Student: The target is a bacterial corrinoid adenosyltransferase, with this sequence: MTSVTTGRGDRGLSDTRDHHRLPKFDPRMEAVGSVDELSCFAGSLRVLLQDRPEAAAQIPELQRDLYRLNAELATVDPSRLANLRLLGPGDVKKLERWISTLEASVEPPAAFVLPGGGNPASAAADICRAVCRRAERSMTLFFARSGSADGDTSALVYLNRCSDYFFMLALSLASTRDYAAGNDL

The starting binder is this nanobody, numbered sequentially along its chain: EVQLVESGGGLVQPGGSLRLSCAASGSIFGVSRKAWYRQAPGKGRELVAGIFRDDSTYYADSVKGRFTISRDNAKNTLYLQMNSLRPEDTAVYYCAFMMMSAAAGMYMFYWGQGTLVTVSS

The predicted pose of the binder on its target:
């Protein structure tokens, strides 16, 4: 056993939504929590997007995709997965269109850009980027430990694209660019 | 550190074709996507085409159907096949690798030096 510290569950176990018992630090539960955290930060970002209606509309769509992703992750029983509308290649392509649109509208940076962008919305998008990367690592660990065909699922590809999306969004929202090596490039 | 070298530019007549290459050397760990940009005189750099790690591609509207981005991972080389070239495609073409630095945790754009494409009537 990997943990012995609990209140009423002395073995460090908790139940999943579909009634399976798992350790409290189980990689599945860490991945689910990380994706939930990303959705929370995305919601905080959305509040700051009053002047960017296209981006503001995209955030809830992304959050609904993350909800579907989490439902997939939180379901232990393979037979129960058949009742879910899983993320697929079409969801990834939607996000890729958002990325390409942002990339076409933004002057690409010459070098390393410090996060922040000189305003709250750009800073919030950069937080989402970083949190998304952590969620991707957590989900990769879960798939590696479970022995599934990881790395090829639309869920992993989707999170990888999310970090690209938030990076480009942060650049598009930025009021300033501060380069890591200094602004005299 | 990644170093990128473009080649394949030159003078071509309208309607002609060119194939650009971008050879990468050094570590490419952490590259999330690769792209071609171009810069016409007096303008900023604009996206031409990009390719994600899983070979999904995307294109600027002005080049869709005429240009094809591809790569050869064994050679660390990125390509741009340009067909049906027009005078407005005249520009310096740059390849870019977008990557997350493991050490810095930051997104970086690595650029080549560019290759000139001239489409002259």
């Amino acid at each position: 056993m990997t943990s012995v510290t609990t209140g009423r569950g002395d073995r460090g176990l908790s139940d999943t939504r579909d009634h399976h018992r798992l350790p409290k630090f189980d990689p599945r539960m860490e991945a689910v929590g990380s994706v939930d955290e990303l959705s929370c930060f995305a919601g905080s970002l959305r509040v700051l997007l009053q002047d960017r209606p296209e981006a503001a509309a995209q955030i809830p769509e992304l959050q609904r995709d993350l909800y579907r992703l989490n439902a997939e992750l939180a379901t232990v029983d393979p037979s129960r997965l058949a009742n879910l509308r899983l993320l697929g290649p079409g969801d990834v392509k939607k996000l890729e269109r958002w990325i390409s649109t942002l990339e076409a509208s933004v002057e690409p940076p010459a070098a390393f850009v410090l996060p922040g962008g000189g305003n709250p919305a750009s800073a919030a998008a950069d937080i989402c980027r970083a949190v998304c990367r952590r969620a991707e690592r957590s989900m990769t660990l879960f798939f590696a430990r479970s022995g599934s065909a990881d790395g090829d699922t639309s869920a992993l590809v989707y999170l990888n694209r999310c970090s690209d999306y938030f990076f480009m969004l942060a650049l598009s929202l930025a009021s300033t660019r501060d380069y890591a090596a200094g602004n005299d490039l | 550190e990644v170093q990128l070298v473009e080649s394949g530019g030159g003078l071509v007549q309208p309607g002609g074709s060119l194939r650009l290459s971008c050879a990468a050397s050094g570590s490419i760990f952490g590259v999330s996507r690769k792209a071609w940009y171009r810069q016409a005189p007096g303008k900023g750099r604009e996206l031409v085409a990009g390719i994600f790690r899983d070979d999904s591609t995307y294109y600027a509207d002005s080049v869709k159907g005429r240009f094809t981005i591809s790569r050869d991972n064994a050679k660390n080389t990125l390509y741009l096949q340009m067909n049906s070239l027009r005078p407005e495609d005249t520009a310096v073409y740059y390849c870019a690798f977008m990557m997350m630095s493991a050490a810095a945790g930051m997104y970086m754009f690595y650029w080549g030096q560019g290759t000139l494409v001239t489409v002259s009537s």

Where do they meet?

Tutor: Every structure and binding outcome here comes from computation, not measurement. The target offers helices bearing Glu96, Ile99, Glu103, Arg161, Asp164 and Phe167, and a loop bearing Pro108, Pro109 and Phe112. The binder's CDR1 faces Glu103 and Asp164, CDR2 lies around Glu96, and CDR3 reaches the loop and Phe167. Framework residues contribute too.

Student: Would the binder bind better or worse with serine 101 to asparagine plus phenylalanine 109 to leucine, in CDR3?

Tutor: Worse, by prediction. Ser101 originally touches the target's Phe112, and Phe109 rests against its Pro108, Pro109 and Phe167. The variant has no reliable placement, so I can't describe new contacts or blame either mutation.

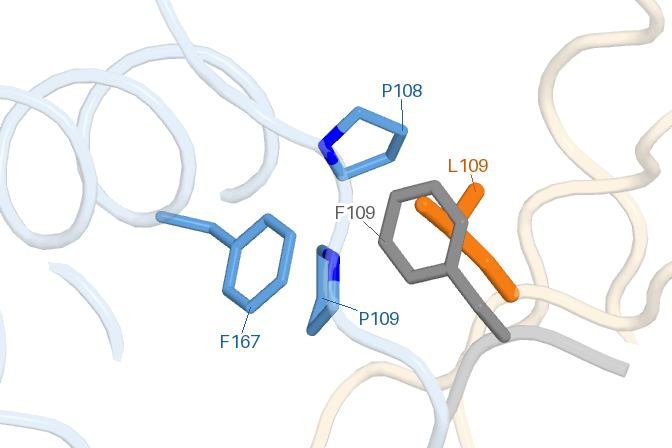
Phenylalanine 109 to leucine by the target's Pro108, Pro109 and Phe167, with the old side chain gray, the new orange and target residues blue. Throughout, dashed lines are the polar contacts of just the one model drawn; the discussion ignores those that don't recur across predictions.

Student: Does aspartate 54 to threonine, in CDR2, weaken or strengthen the association?

Tutor: It strengthens it greatly in the model. Asp54 forms a salt bridge with the target's Arg161 but sits near the negative Glu96. Neutral threonine instead touches Glu96 and hydrogen-bonds to it. Relieving that repulsion probably outweighs losing the bridge. This variant becomes the current lead.

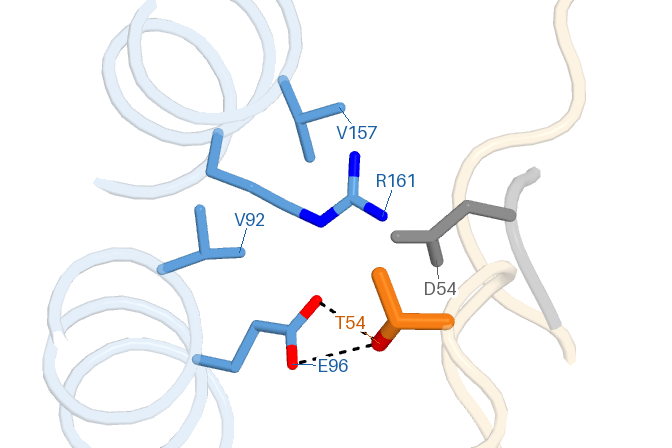
Aspartate 54 to threonine near the target's Glu96 and Arg161.

Student: Does tyrosine 58 to threonine, also in CDR2, lose or gain affinity against the current lead?

Tutor: It loses predicted affinity. Tyr58 lies against the target's Ser100 and Glu103, hydrogen-bonding to the latter, while threonine reaches only Ser100. Despite new hydrogen bonds elsewhere, the binder's Tyr37 loses its bond to Glu103, and its Arg33 loses a salt bridge to Asp164. The tyrosine may support a wider polar network.

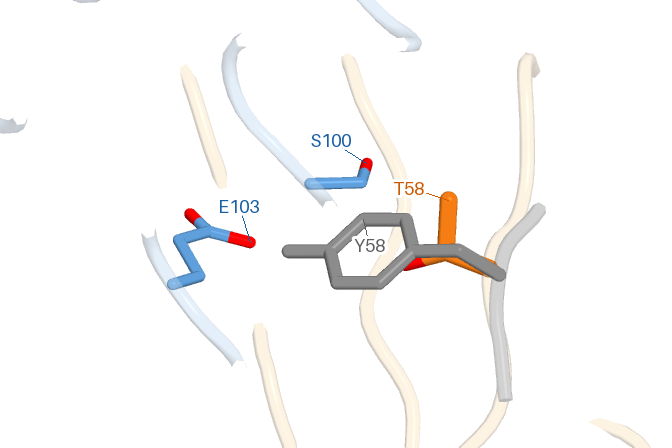
Tyrosine 58 to threonine beside the target's Ser100 and Glu103.

Student: Should methionine 106 to leucine, in CDR3, count as a gain-of-binding variant?

Tutor: No, predicted binding is about unchanged. Both side chains lean on the target's Phe112, so either hydrophobic residue seems adequate. Methionine stays.

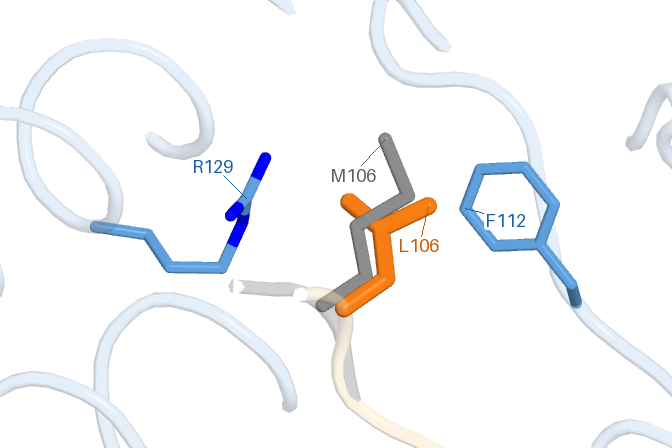
Methionine 106 to leucine with the target's Phe112 and Arg129.

Student: Can I order tyrosine 58 to valine without worrying about losing binding?

Tutor: No, expect a large drop. Valine keeps only the contact with the target's Ser100, and the binder's Arg33 again loses its bridge to Asp164. Like threonine, valine seems too short to reach Glu103. The contacts don't clearly explain why it fares worse.

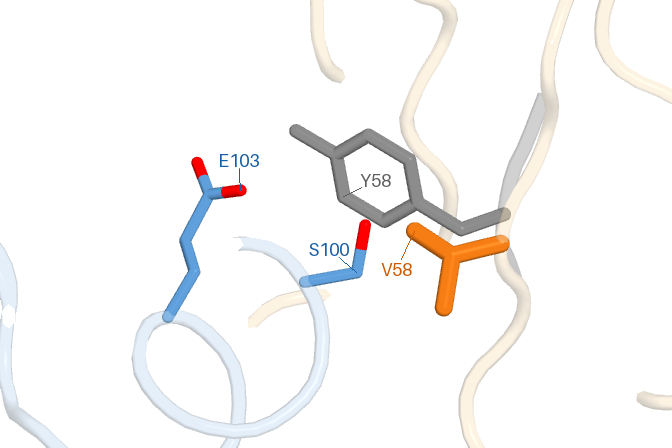
Tyrosine 58 to valine beside the target's Ser100 and Glu103.

Student: Is binding better or worse after serine 56 to aspartate in CDR2, with alanine 104 to threonine in CDR3?

Tutor: Better, the model says. Ser56 hydrogen-bonds to the target's Glu96; aspartate instead forms a salt bridge with Lys93, though it brings negative charge near Glu96. The binder's Ala104 has no consistent contact, and threonine just grazes the target's Phe112. The binder's Tyr107 also gains a hydrogen bond to Ser163. I can't divide the credit, and both mutations enter the current lead.

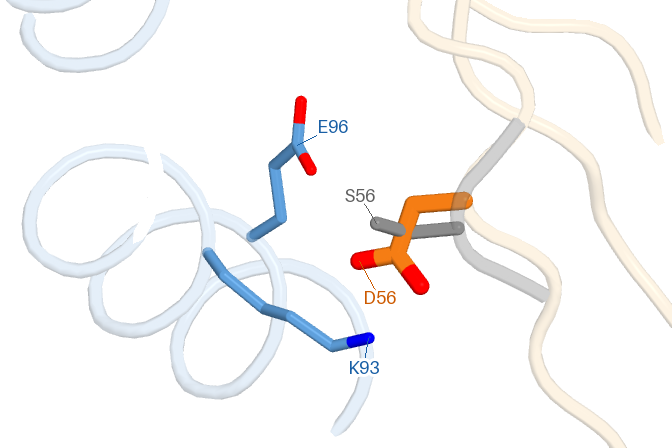
Serine 56 to aspartate near the target's Lys93 and Glu96.

Student: Does taking that aspartate 56 to tyrosine weaken or strengthen the association?

Tutor: Neither, as modelled. Tyrosine gives up the bridge to the target's Lys93, removes the repulsion with Glu96, and settles against Glu96 and Arg97. These changes may roughly cancel.

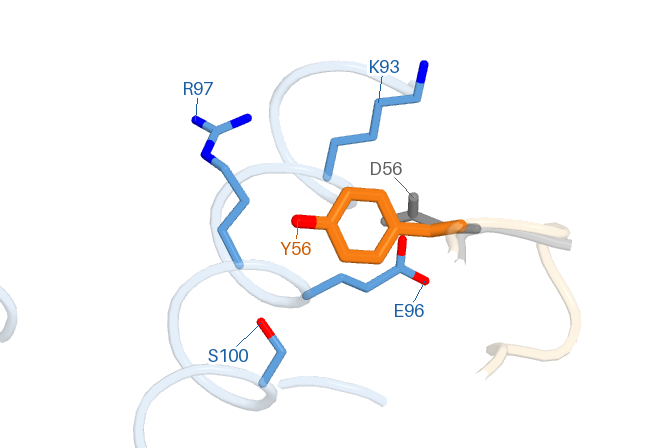
Aspartate 56 to tyrosine among the target's Lys93, Glu96, Arg97 and Ser100.

Student: And does aspartate 56 to threonine lose or gain affinity?

Tutor: No real predicted gain or loss. Threonine trades the bridge to the target's Lys93 for a hydrogen bond to Glu96. That bridge appears dispensable, since quite different side chains perform alike here. The current lead keeps aspartate.

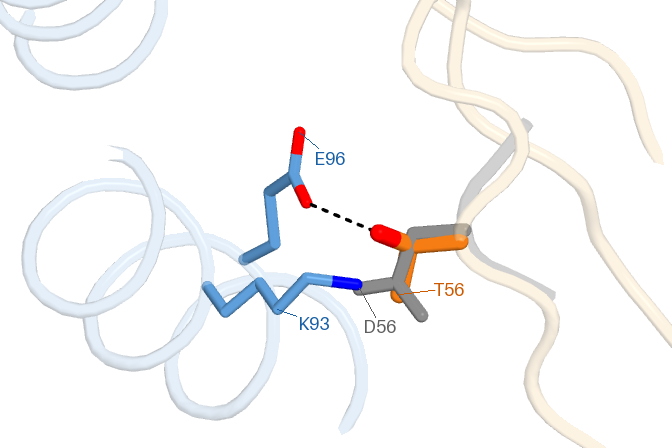
Aspartate 56 to threonine near the target's Lys93 and Glu96.

Student: Is tyrosine 107 to leucine, in CDR3, a gain-of-binding variant?

Tutor: No, it loses binding in the prediction. Tyr107 hydrogen-bonds to the target's Ser163 and Asp164 and nestles against Phe167. Leucine has no polar group and retains only Phe167, while the binder's Ser32 also loses its bond to Asp164. New CDR3 contacts with the target's Arg129 and Arg133 apparently don't compensate.

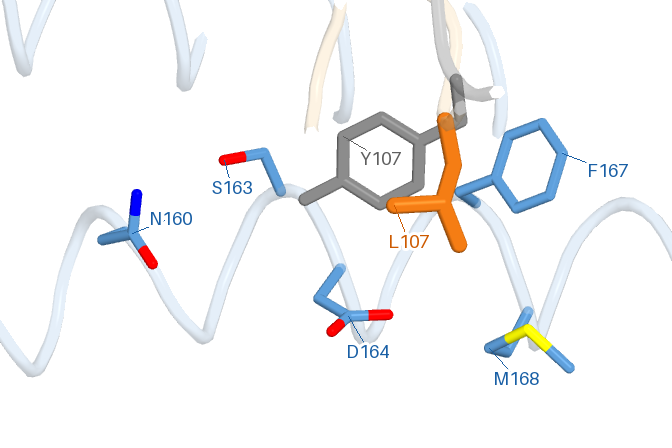
Tyrosine 107 to leucine by the target's Ser163, Asp164 and Phe167.

Student: Could I order arginine 33 to leucine, in CDR1, without risking binding?

Tutor: No, binding is predicted to fall sharply. Arg33 forms salt bridges with the target's Glu103 and Asp164 and lies along Ile99 and Met168. With leucine, the binder docks differently, putting that residue against the target's Thr140 and Ala144. A long, positive side chain between those acids probably anchors the original orientation.

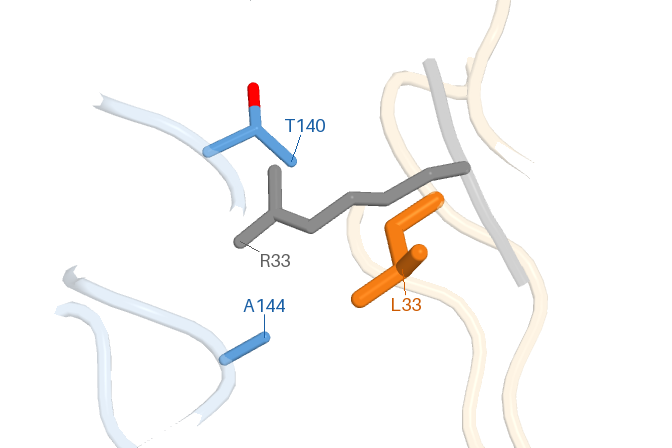
Arginine 33 to leucine by the target's Thr140 and Ala144, with the old binder superimposed on the new pose.

Student: Would phenylalanine 52 to leucine, in CDR2, bind better or worse?

Tutor: Much worse, apparently, in the model. The ring spans the target's Glu96, Ile99 and Arg161, whereas leucine meets only Glu96. The binder's Ser32 and Tyr37 lose their hydrogen bonds, and its Arg53 comes near the like-charged Arg161. Hydrophobicity alone seems insufficient without the ring's breadth.

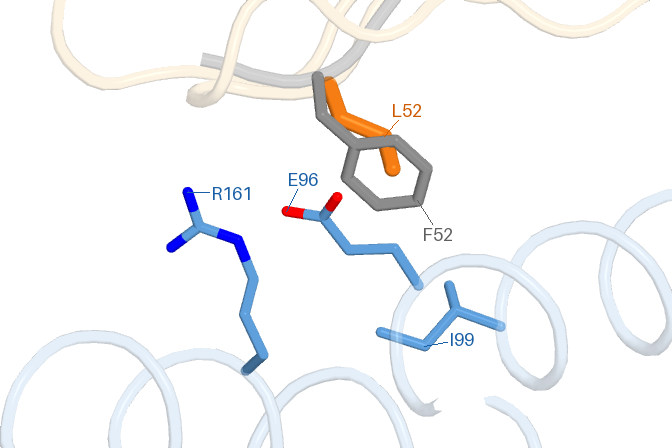
Phenylalanine 52 to leucine against the target's Glu96, Ile99 and Arg161.

Student: Does methionine 108 to tyrosine, in CDR3, weaken or strengthen the association?

Tutor: It is predicted to do neither. Both residues touch the target's Phe112, and the ring finds no additional partner, so methionine stays.

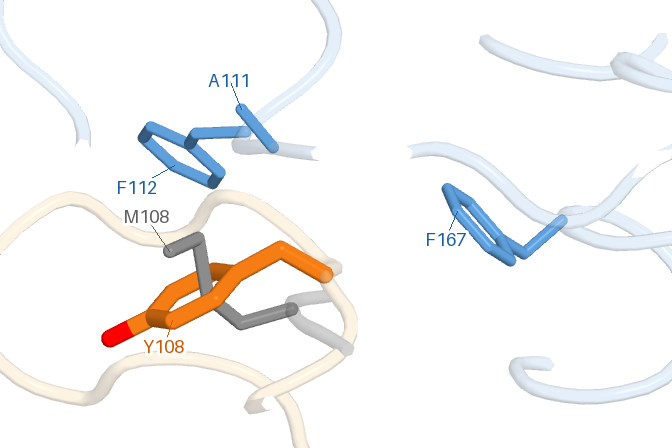
Methionine 108 to tyrosine near the target's Ala111, Phe112 and Phe167.

Student: Does phenylalanine 52 to valine with tyrosine 58 to tryptophan lose or gain affinity?

Tutor: It loses a great deal of predicted affinity. Valine keeps the target's Glu96 but leaves Ile99 and Arg161. Tryptophan touches the target's Ser100 and Ala104 but lacks tyrosine's bond to Glu103. The binder's Thr54 also loses its hydrogen bond, and its Arg33 the bridge to Asp164. Either mutation could be responsible.

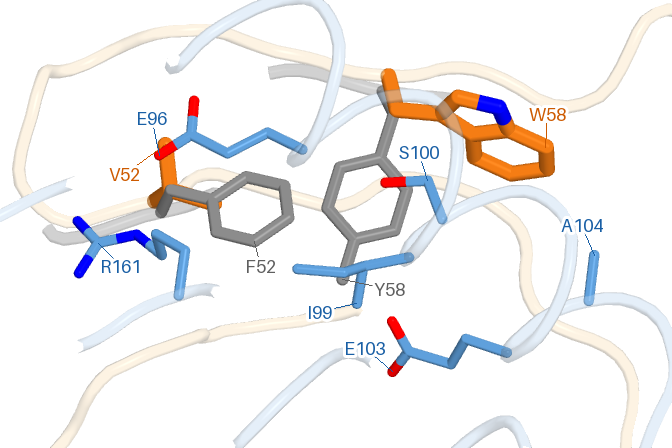
Tyrosine 58 to tryptophan and phenylalanine 52 to valine along the target's Glu96, Ile99, Ser100, Glu103 and Arg161.

Student: Should phenylalanine 52 to isoleucine with tyrosine 107 to tryptophan be considered a gain?

Tutor: No, the computed loss is large. Isoleucine, like leucine and valine, reaches only the target's Glu96. Tryptophan still bonds to Asp164 and spreads onto Ile99, Glu103 and Met168, but leaves Ser163. The binder shifts, and its Ser32 and Arg33 lose their polar links to Asp164. I can't separate the mutations, though the result fits a need for the ring at 52.

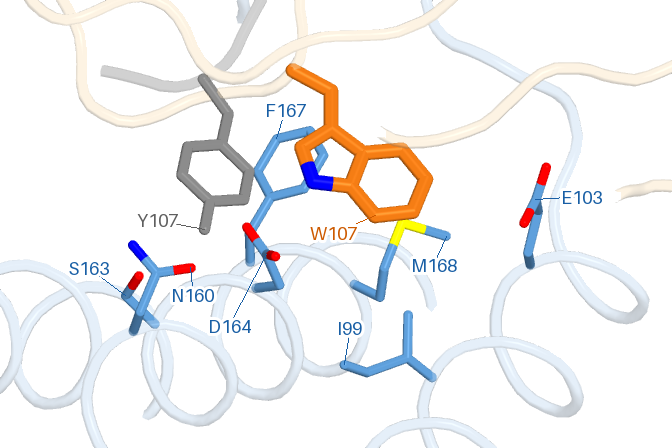
Tyrosine 107 to tryptophan among the target's Ile99, Glu103, Ser163, Asp164, Phe167 and Met168.

Student: Can I safely order serine 101 to arginine with phenylalanine 109 to serine?

Tutor: No, predicted binding drops steeply. Ser101 has no stable partner in the current lead, and arginine reaches the target's Phe112. At 109, serine replaces the ring's packing against the target's Pro108, Pro109 and Met168 with hydrogen bonds to the Pro109 backbone, while the binder's Trp111 loses its own bond there. Lost hydrophobic packing is a plausible cause, but arginine may contribute.

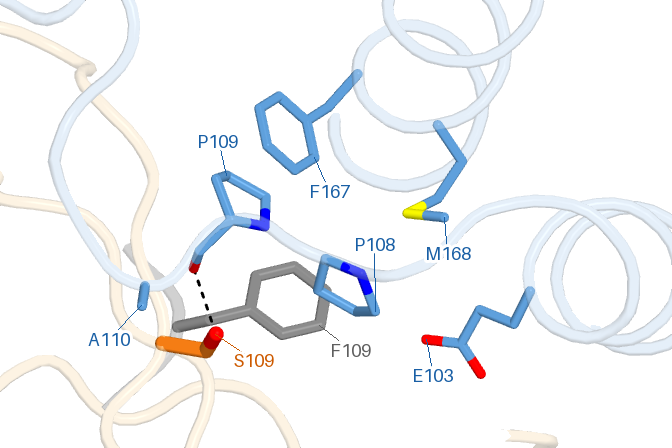
Phenylalanine 109 to serine by the target's Pro108, Pro109 and Met168.

Student: Better or worse after glycine 105 to leucine, in CDR3, with phenylalanine 109 to leucine?

Tutor: Far worse, by prediction. Gly105 bonds through its backbone to the target's Arg133, which leucine merely brushes. Leu109 keeps the target's Pro109 but loses Pro108 and Met168. The loop may need glycine's flexibility, the ring, or both.

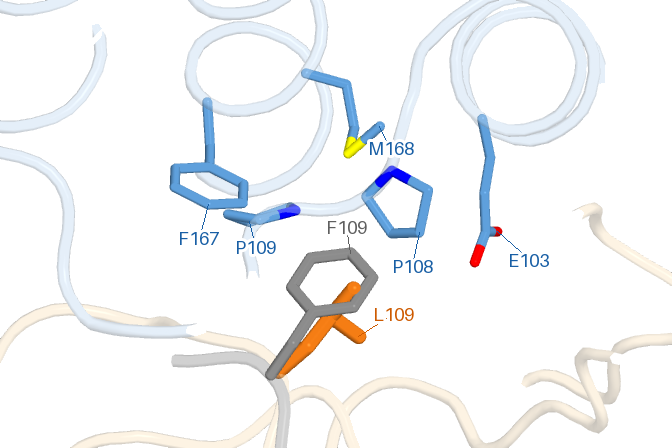
Phenylalanine 109 to leucine by the target's Pro108, Pro109 and Met168.

Student: Does tyrosine 58 to threonine with methionine 108 to leucine weaken or strengthen the association?

Tutor: It weakens it in the model. Leu108 preserves the contact with the target's Phe112. Thr58 hydrogen-bonds to Ser100 but misses Glu103, and the binder's Tyr37 and Arg33 lose the same polar links as before. Since threonine alone is also unfavorable, it is the likelier cause.

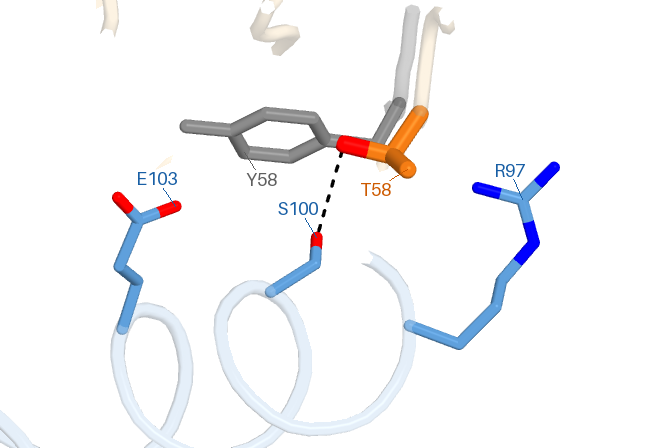
Tyrosine 58 to threonine near the target's Arg97, Ser100 and Glu103.

Student: Does phenylalanine 109 to tyrosine lose or gain affinity?

Tutor: Neither, it is expected to hold steady. Tyrosine still covers the target's Pro108 and Pro109, and touches Phe167 in place of Met168. Aromatic rings often stack well on prolines, which may be why either serves. Phenylalanine stays.

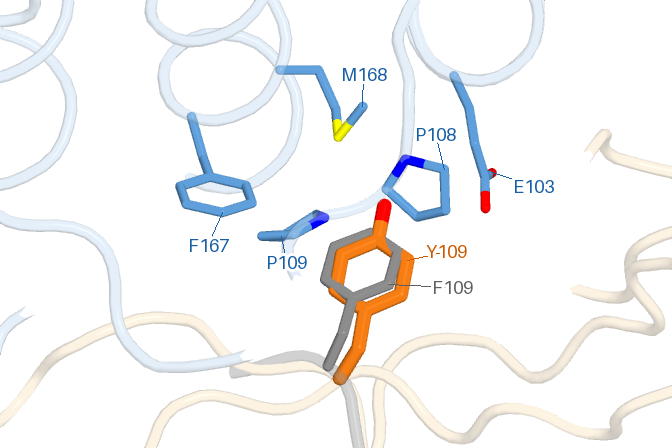
Phenylalanine 109 to tyrosine by the target's Pro108, Pro109, Phe167 and Met168.

Student: Which design comes out best overall?

Tutor: The one carrying aspartate 54 to threonine, serine 56 to aspartate and alanine 104 to threonine. It is predicted to bind far better than the start, with a confidently modelled interface. Its sequence is: EVQLVESGGGLVQPGGSLRLSCAASGSIFGVSRKAWYRQAPGKGRELVAGIFRTDDTYYADSVKGRFTISRDNAKNTLYLQMNSLRPEDTAVYYCAFMMMSAATGMYMFYWGQGTLVTVSS

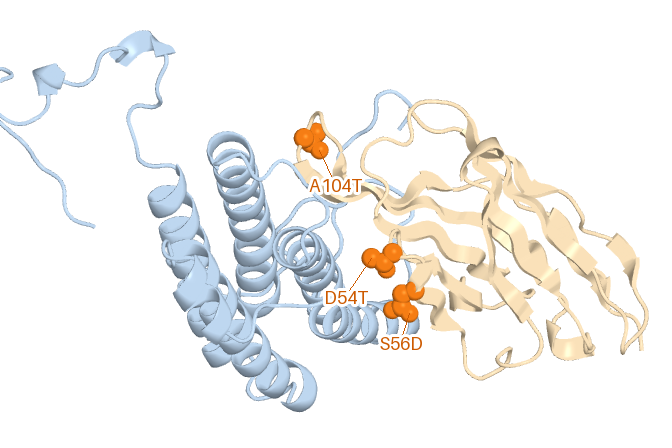
The whole final complex, target pale blue and binder pale orange, with side chains that differ from the start as orange spheres.

Student: So what does this target want from a binder?

Tutor: The predictions favor a polar network around the target's Glu103 and Asp164: arginine at binder position 33 bridging both, tyrosine at 58 reaching Glu103, and tyrosine at 107 bonding to Ser163 and Asp164. The binder's Ser32 and Tyr37 support it. They also favor phenylalanine at 52 across the target's Ile99 and Arg161, and a small, neutral hydrogen-bonding residue, threonine, at 54 beside Glu96.

Phenylalanine or tyrosine suits binder position 109, over the target's prolines, although smaller residues there appear only in paired mutations. Position 56 is permissive, and 106 and 108 accept the hydrophobic alternatives tried against the target's Phe112.

The predictions argue against negative charge at 54, losing the arginine at 33, and replacing the rings at 52, 58 or 107 with smaller, nonaromatic side chains.